Interviewer: The target is a STAS/SEC14 domain-containing protein from Flammeovirga: MKFNQIYKSDFQEIGYNESYQIIKSTWNTPINLSEKIYRQELNQYFDILKQTTPKNVLVDAVKAYYQILPETQEWMQKRSFEIHKEVNLKKMAWLVSSDLFSQMTFDQAIENLNEVVEFQLKYFDDLDDAQNWLK

The starting binder is a nanobody, numbered sequentially along its chain: DVQLVESGGGLVQAGGSLGLSCAASGTTSGSLVVGWYRQAPGKQREMVATSRGETTIDYADSAKGRFTISRDNAKNTVYLQMNSLKPEDTAVYYCNYLGFSDRILLPWYWGQGTQVTVSS

Backbone model:
């Protein structure tokens, strides 16, 4: 499955597969990333969702080592609800972080999102399995 | 529920070796990501080594070339072989893993850890 790159920074790469309407957000974040930079990267993700209105999202968090602080988790939840509902998201595949601490904070940040926005959320440890589920 | 029991810690002189083990029990389904973490007094808990299946292994820079993560799926056990130990490796060592059931994350808990003390 091929994704056309539409955004790249030191900390996130976002690609789009137009045929399957999938946004793939790939995170590469150190544990000591600043909260300000993390929020900026999240805003890029949300802006791209609004611009592309995908059916499905693949979050690749394999190298996402930043641990989301409680205040950022609350900020993220509020924005996530609005944006994912606005684009009428259907599925989110989450390729889990290699670090349990980081993944725990991501799970807290998206707690109840798929129930409120009514999309399917599933977790994966393999990229091909995640991509196949989204097809 | 997943329960974790770390063992194998102790006091060792610099340059020595220790093998840690982590027994996991409880319901796990689907693929498994496992890791070793450590926390020295007054420091944040940090990743030491992780394993995603048999072929995807990642080490912290401080552990590369000295530590080896491995697993015995038949015993549901994860190991950390630590060689060429240094005083800065002194910490409580924890294992953890990420389990799924129907692609839903299972609850997870930290165990009590196992103390590793490396003397000069």
């Amino acid at each position: 499955m091929k994704f056309n790159q539409i955004y790249k920074s030191d900390f996130q790469e976002i690609g789009y597969n137009e045929s399957y309407q999938i946004i793939k957000s790939t995170w590469n974040t150190p544990i000591n990333l600043s909260e300000k930079i993390y929020r900026q990267e999240l805003n890029q993700y949300f802006d791209i969702l609004k611009q592309t209105t995908p059916k499905n999202v693949l979050v690749d968090a394999v190298k996402a080592y930043y641990q989301i602080l409680p205040e950022t988790q609350e900020w993220m939840q509020k924005r996530s609800f609005e944006i994912h509902k606005e684009v009428n998201l259907k599925k989110m595949a989450w390729l889990v972080s290699s670090d349990l601490f980081s993944q725990m904070t991501f799970d807290q940040a998206i707690e109840n999102l798929n129930e409120v926005v009514e999309f399917q959320l599933k977790y994966f440890d393999d990229l091909d399995d995640a991509q196949n589920w989204l097809k | 529920d997943v329960q974790l029991v770390e063992s194998g810690g102790g006091l060792v002189q610099a340059g020595g070796s220790l093998g840690l083990s982590c027994a996991a029990s409880g319901t796990t389904s689907g693929s498994l990501v496992v890791g070793w973490y450590r926390q020295a007094p007054g420091k944040q808990r940090e990743m030491v080594a992780t394993s995603r299946g048999e072929t995807t292994i990642d080490y912290a820079d401080s552990a590369k070339g000295r530590f080896t993560i491995s697993r015995d799926n038949a015993k549901n056990t994860v190991y950390l072989q630590m060689n060429s130990l240094k005083p800065e490796d002194t910490a409580v060592y924890y294992c953890n893993y990420l389990g799924f059931s129907d692609r839903i994350l299972l609850p997870w808990y930290w165990g009590q850890g196992t103390q590793v003390t490396v003397s000069s």

How does it sit?

Designer: Every structure and outcome here is computed, not measured. The binder's CDR3 runs along the target's K122 to F124 strand, while CDR1 and CDR2 reach target D125. Binder W108 and framework residues Y37, R45 and W110 cover the target helix carrying L100, F101 and M104.

Interviewer: Weaker or stronger: the binder with D58->S, N96->D, L98->Y and L105->V?

Designer: Predicted weaker, with no reliable pose. In CDR2, D58 hydrogen-bonds to target Y65. In CDR3, N96 touches target L100, L98 meets target V96 and Q103, and L105 meets target D107 and Y123. Placing a charge beside a leucine may be costly, but no mutation is isolated.

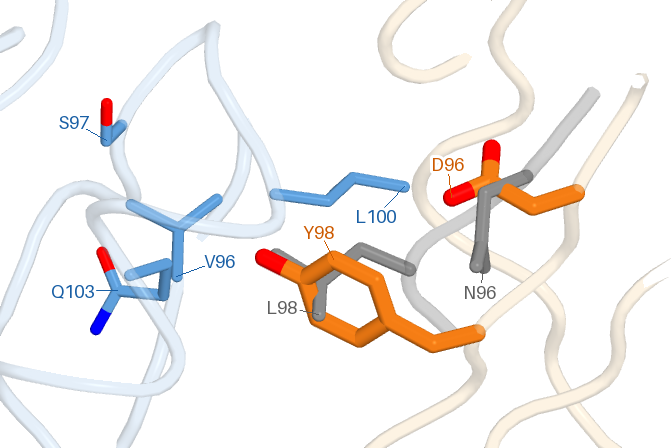
Binder L98->Y and N96->D near target V96, L100 and Q103, with old side chains gray, new ones orange and target residues blue. These views use one predicted model apiece and draw its polar contacts as dashes; the description keeps to bonds found in a majority of the models.

Interviewer: Do S31->F, R52->I, L105->F and W108->G weaken or strengthen the grip?

Designer: They are predicted to weaken it, leaving the placement uncertain. Besides changing CDR1's S31, beside target D125, and L105, they remove R52's hydrogen bonds to the backbone of target V96 and D125. Glycine also cannot replace W108's broad ring against target L100 and M104.

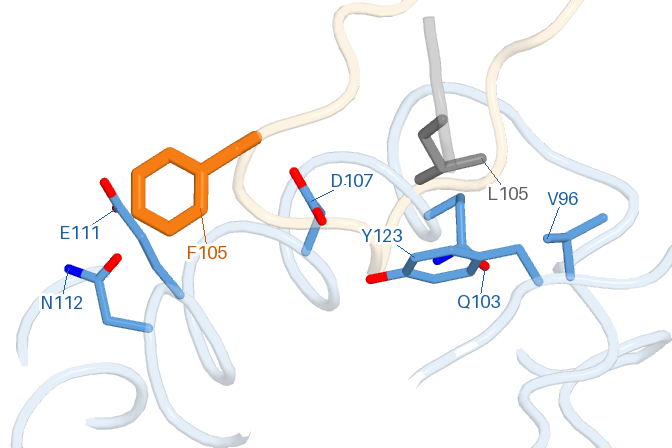
Binder L105->F, overlaid on the earlier pose, near target Q103, D107 and Y123.

Interviewer: Is the mutant with T50->I and L105->R better, worse or the same?

Designer: Worse in the prediction, with no convincing docking. CDR2's T50 rests on target S98 and loses its hydroxyl. Arginine at binder 105 could in principle pair with target D107, but nothing shows that happening.

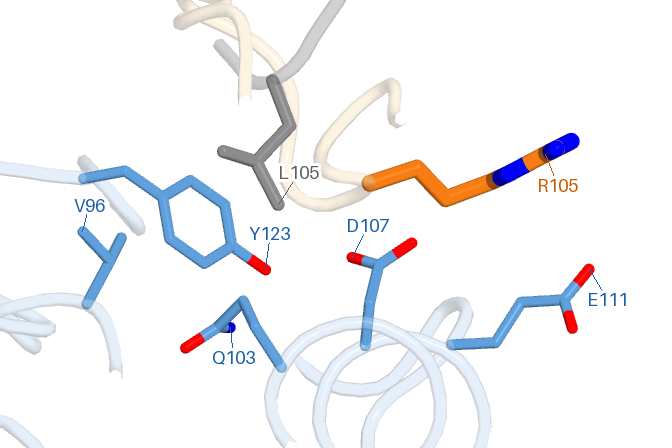
Binder L105->R, overlaid on the earlier pose, near target D107, E111 and Y123.

Interviewer: Weaker or stronger with R52->T alone?

Designer: Weaker, by prediction, and the pose becomes doubtful. This CDR2 arginine touches target V62 and bonds to the backbone of target V96 and D125. Threonine is probably too short to span that distance.

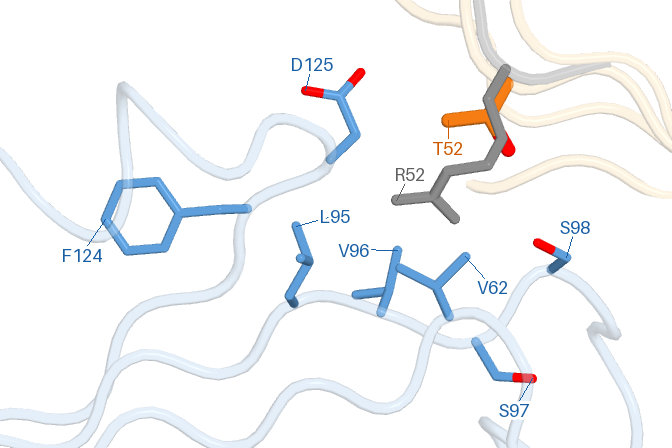
Binder R52->T, overlaid on the earlier pose, near target V62, V96 and D125.

Interviewer: What does R103->W do to the grip?

Designer: It is expected to weaken it, and no clear pose emerges. CDR3's R103 lies on target K122 and F124, pairs backbones with target Y123 and forms a salt bridge with target D129. Tryptophan lacks that charge and may be too bulky here.

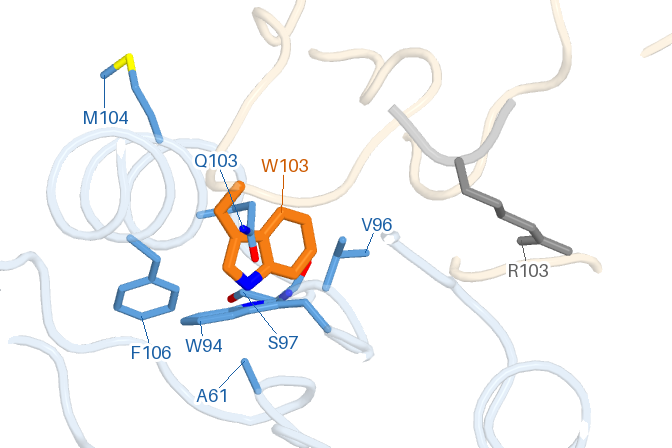
Binder R103->W, overlaid on the earlier pose, with target W94, V96 and M104.

Interviewer: Better, worse or the same with S31->P and F100->P?

Designer: Predicted worse, without a trustworthy pose. Binder S31 touches target D125, and F100 spreads over target V96 and Y123 to D125. Proline restricts the backbone and lacks an amide hydrogen, so either loop might be distorted.

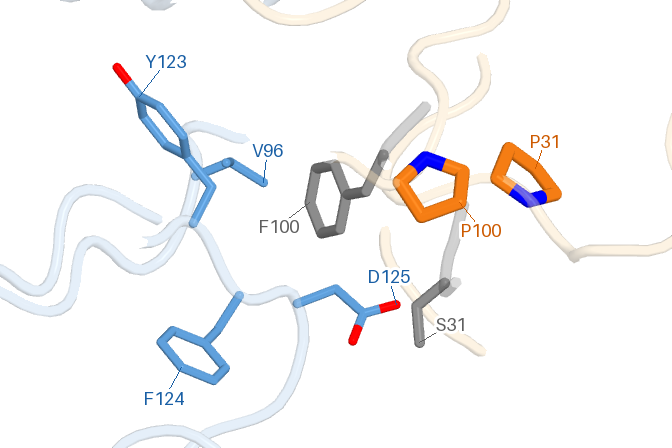
Binder F100->P and S31->P near target V96, Y123, F124 and D125.

Interviewer: Is L32->E weaker or stronger?

Designer: Computed to be weaker, with no settled placement. This CDR1 residue bonds to target D125 through its backbone, which glutamate could also do. The trouble may be a negative charge near that aspartate, or the loop's loss of a hydrophobic side chain.

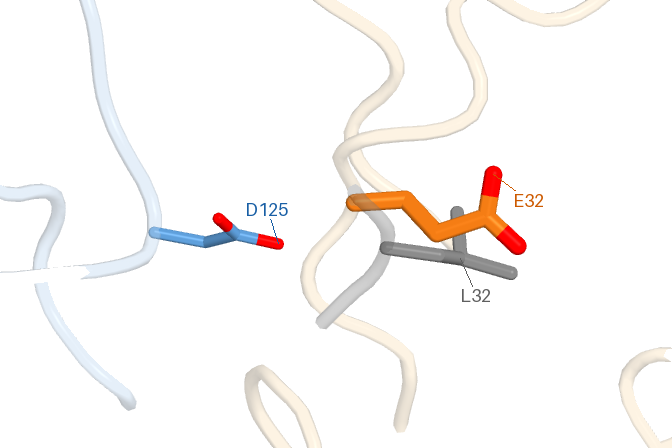
Binder L32->E beside target D125.

Interviewer: Do N96->Q and R103->Y loosen or tighten the hold?

Designer: They loosen the modelled hold, and the pose is unreliable. Glutamine lengthens the side chain facing target L100. Tyrosine, like tryptophan, cannot keep the salt bridge to target D129, which may matter in both mutants. The starting binder remains the best design so far.

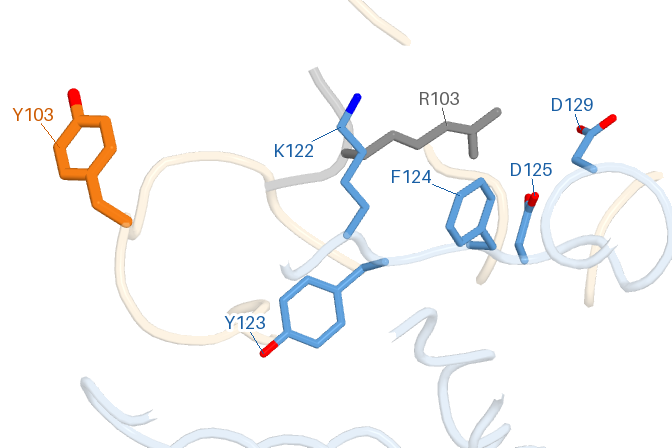
Binder R103->Y, overlaid on the earlier pose, near target K122, F124 and D129.

Interviewer: Is T56->L with D58->E better, worse or the same?

Designer: Predicted better, so both CDR2 mutations carry forward. T56 has no stable contact, whereas leucine reaches target K63. Binder E58 rests against target Y65 instead of hydrogen-bonding to it, and binder L105 trades target D107 for Q103. Longer side chains may cover this target loop better, though the credit cannot be divided.

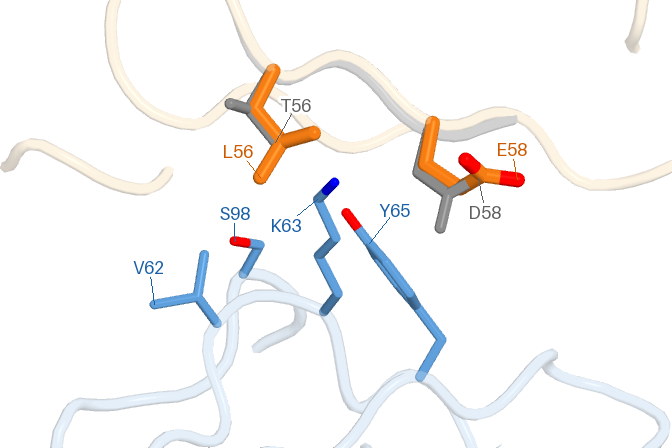
Binder T56->L and D58->E near target V62, K63 and Y65.

Interviewer: Weaker or stronger once E54->R is added?

Designer: Much weaker in the prediction, with no dependable pose. CDR2's E54 has no lasting contact with the target, so the contacts do not explain this.

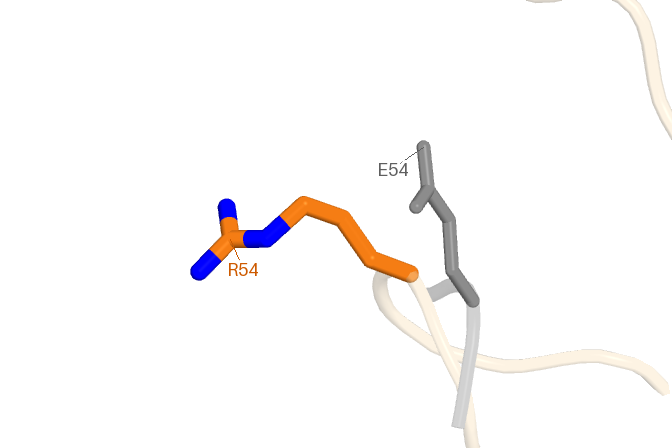
Binder E54->R, overlaid on the earlier pose, with no target residue close enough to draw.

Interviewer: How do L56->N and F100->Y affect the grip?

Designer: They are predicted to weaken it greatly, leaving the docking unclear. Both add polarity: where binder L56 meets target K63, and where binder F100 lies on target V96, F124 and D125. Either spot may prefer a nonpolar side chain.

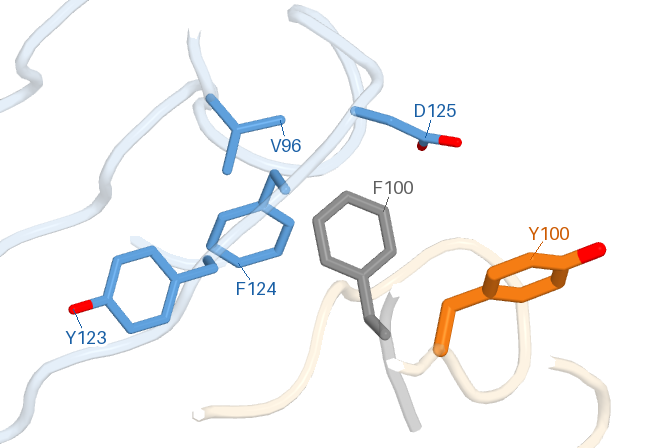
Binder F100->Y near target V96, Y123, F124 and D125.

Interviewer: Better, worse or the same with G53->E, E54->R, F100->V and I104->G?

Designer: Predicted better, and this becomes the best design so far. The pose shifts, and binder R54 forms salt bridges with target D126 and D129. Binder V100 keeps only target V96, E53 makes no steady contact, and position 104 still just grazes target Y123. Binder M47 gains target Y65, while binder Y37 loses its hydrogen bond to target D99. Since E54->R loses on its own, the accompanying mutations presumably let arginine reach those acids.

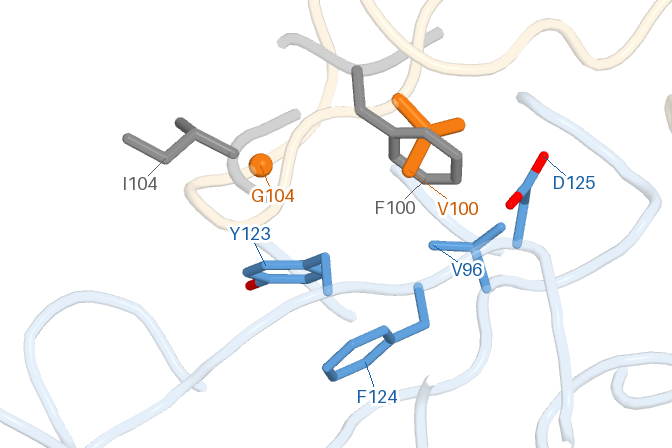
Binder F100->V and I104->G near target V96, Y123, F124 and D125.

Interviewer: Weaker or stronger with T50->Y, N96->D, D102->Q and G104->P?

Designer: Far weaker, as modelled, with no credible pose. CDR3's D102 now forms a salt bridge with target K122 and pairs backbones with target Y123. Glutamine removes the charge, and proline could bend that stretch. The added bulk by target S98 and charge by target L100 are also suspects.

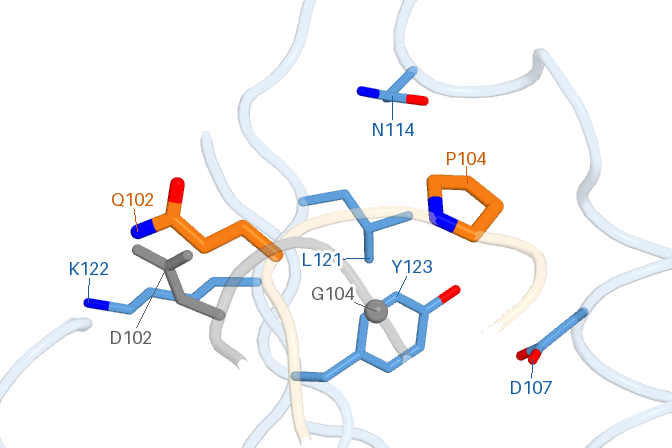
Binder D102->Q and G104->P near target L121, K122 and Y123.

Interviewer: Do N96->V, V100->I, S101->T and D102->L weaken or strengthen the grip?

Designer: They sharply weaken the predicted grip. Binder V96 sits closer against target L100, binder I100 extends to target Y123 through D125, and T101, like serine, only brushes target Y123. But binder L102 loses the salt bridge and backbone pairing, and binder R52 loses a hydrogen bond to target S98. Those losses plausibly outweigh the extra packing.

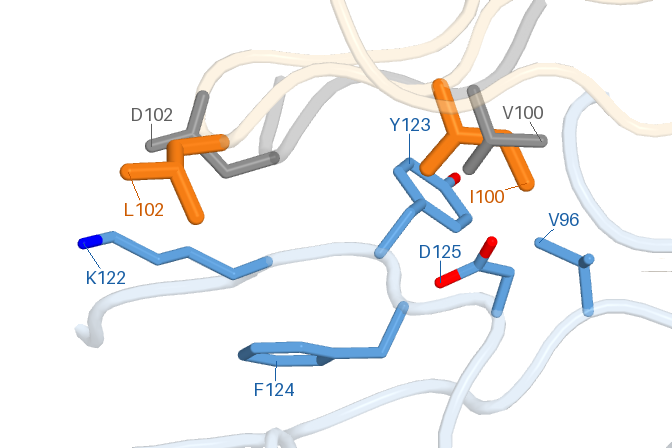
Binder V100->I and D102->L near target V96, K122, Y123 and D125.

Interviewer: Is L98->E better, worse or the same?

Designer: About the same by prediction, so leucine stays. Both side chains lie against target L100, and binder P107 now touches it too. Glutamate's carbon stem may stand in for leucine.

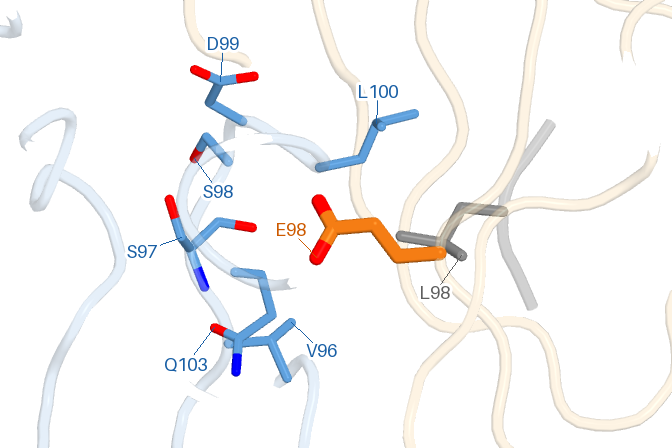
Binder L98->E near target V96, L100 and Q103.

Interviewer: Weaker or stronger with V33->I?

Designer: Predicted much stronger, and it carries forward. In CDR1, valine scarcely reaches target D125, while isoleucine settles against it. The extra carbon probably fills a small gap without disturbing the surrounding contacts.

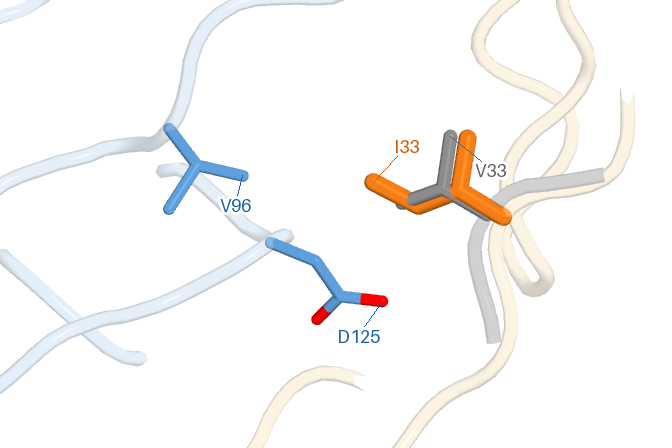
Binder V33->I near target V96 and D125.

Interviewer: What happens to the grip with E58->M and V100->N?

Designer: It is expected to weaken greatly, and the pose becomes uncertain. Binder E58 lies against target V62, K63 and S98, where its charge may suit the lysine. Asparagine puts a polar group against hydrophobic target V96. Either could be responsible.

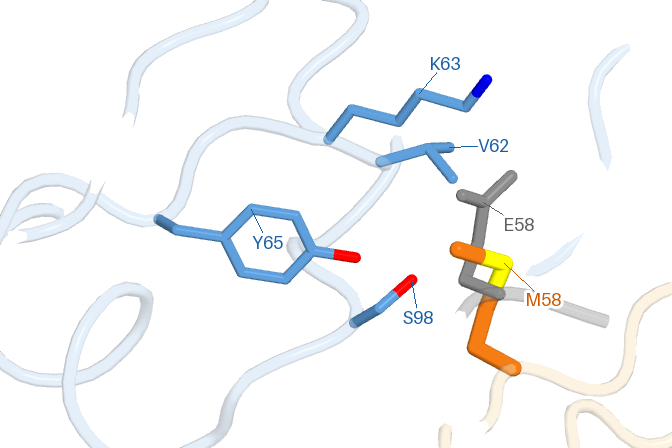
Binder E58->M near target V62, K63, Y65 and S98.

Interviewer: Better, worse or the same with T50->I and D102->E?

Designer: Far worse in the prediction. Yet binder I50 makes fuller contact with target S98, and E102 keeps both the salt bridge to target K122 and the backbone pairing with target Y123. The contacts do not account for the drop.

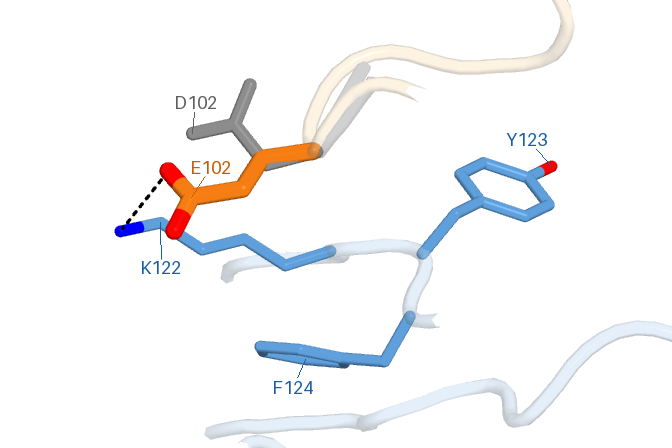
Binder D102->E near target K122, Y123 and F124.

Interviewer: Which design comes out best overall?

Designer: The one combining V33->I, G53->E, E54->R, T56->L, D58->E, F100->V and I104->G. It is predicted to bind far better than the start, with a confidently modelled interface. Its sequence is: DVQLVESGGGLVQAGGSLGLSCAASGTTSGSLIVGWYRQAPGKQREMVATSRERTLIEYADSAKGRFTISRDNAKNTVYLQMNSLKPEDTAVYYCNYLGVSDRGLLPWYWGQGTQVTVSS

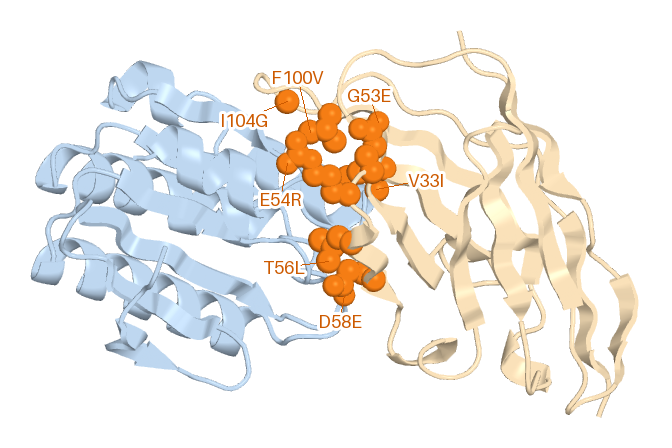
The final complex, with the target pale blue, the binder pale orange and the mutated side chains as orange spheres.

Interviewer: What does this target want from a binder?

Designer: The predictions favor a long arginine at binder 52 to reach the backbone of target V96 and D125, and isoleucine at binder 33 against that same D125. They favor aspartate at binder 102 facing target K122, with its backbone paired to target Y123. Arginine at binder 54 suits target D126 and D129, but only alongside the mutations that accompany the shifted pose.

The target's L100, F101 and M104 stay covered by binder aromatics Y37, W108 and W110. Binder L56 and E58 cover the target loop around V62, and binder V100 offers a nonpolar contact to target V96.

Avoid shortening binder R52, making binder 32 acidic or swapping binder R103 for an aromatic, at least in the starting pose. Mutants with loop prolines, isoleucine or tyrosine at binder 50, or a replacement for binder D102 also fare worse, although those mutations always come with others.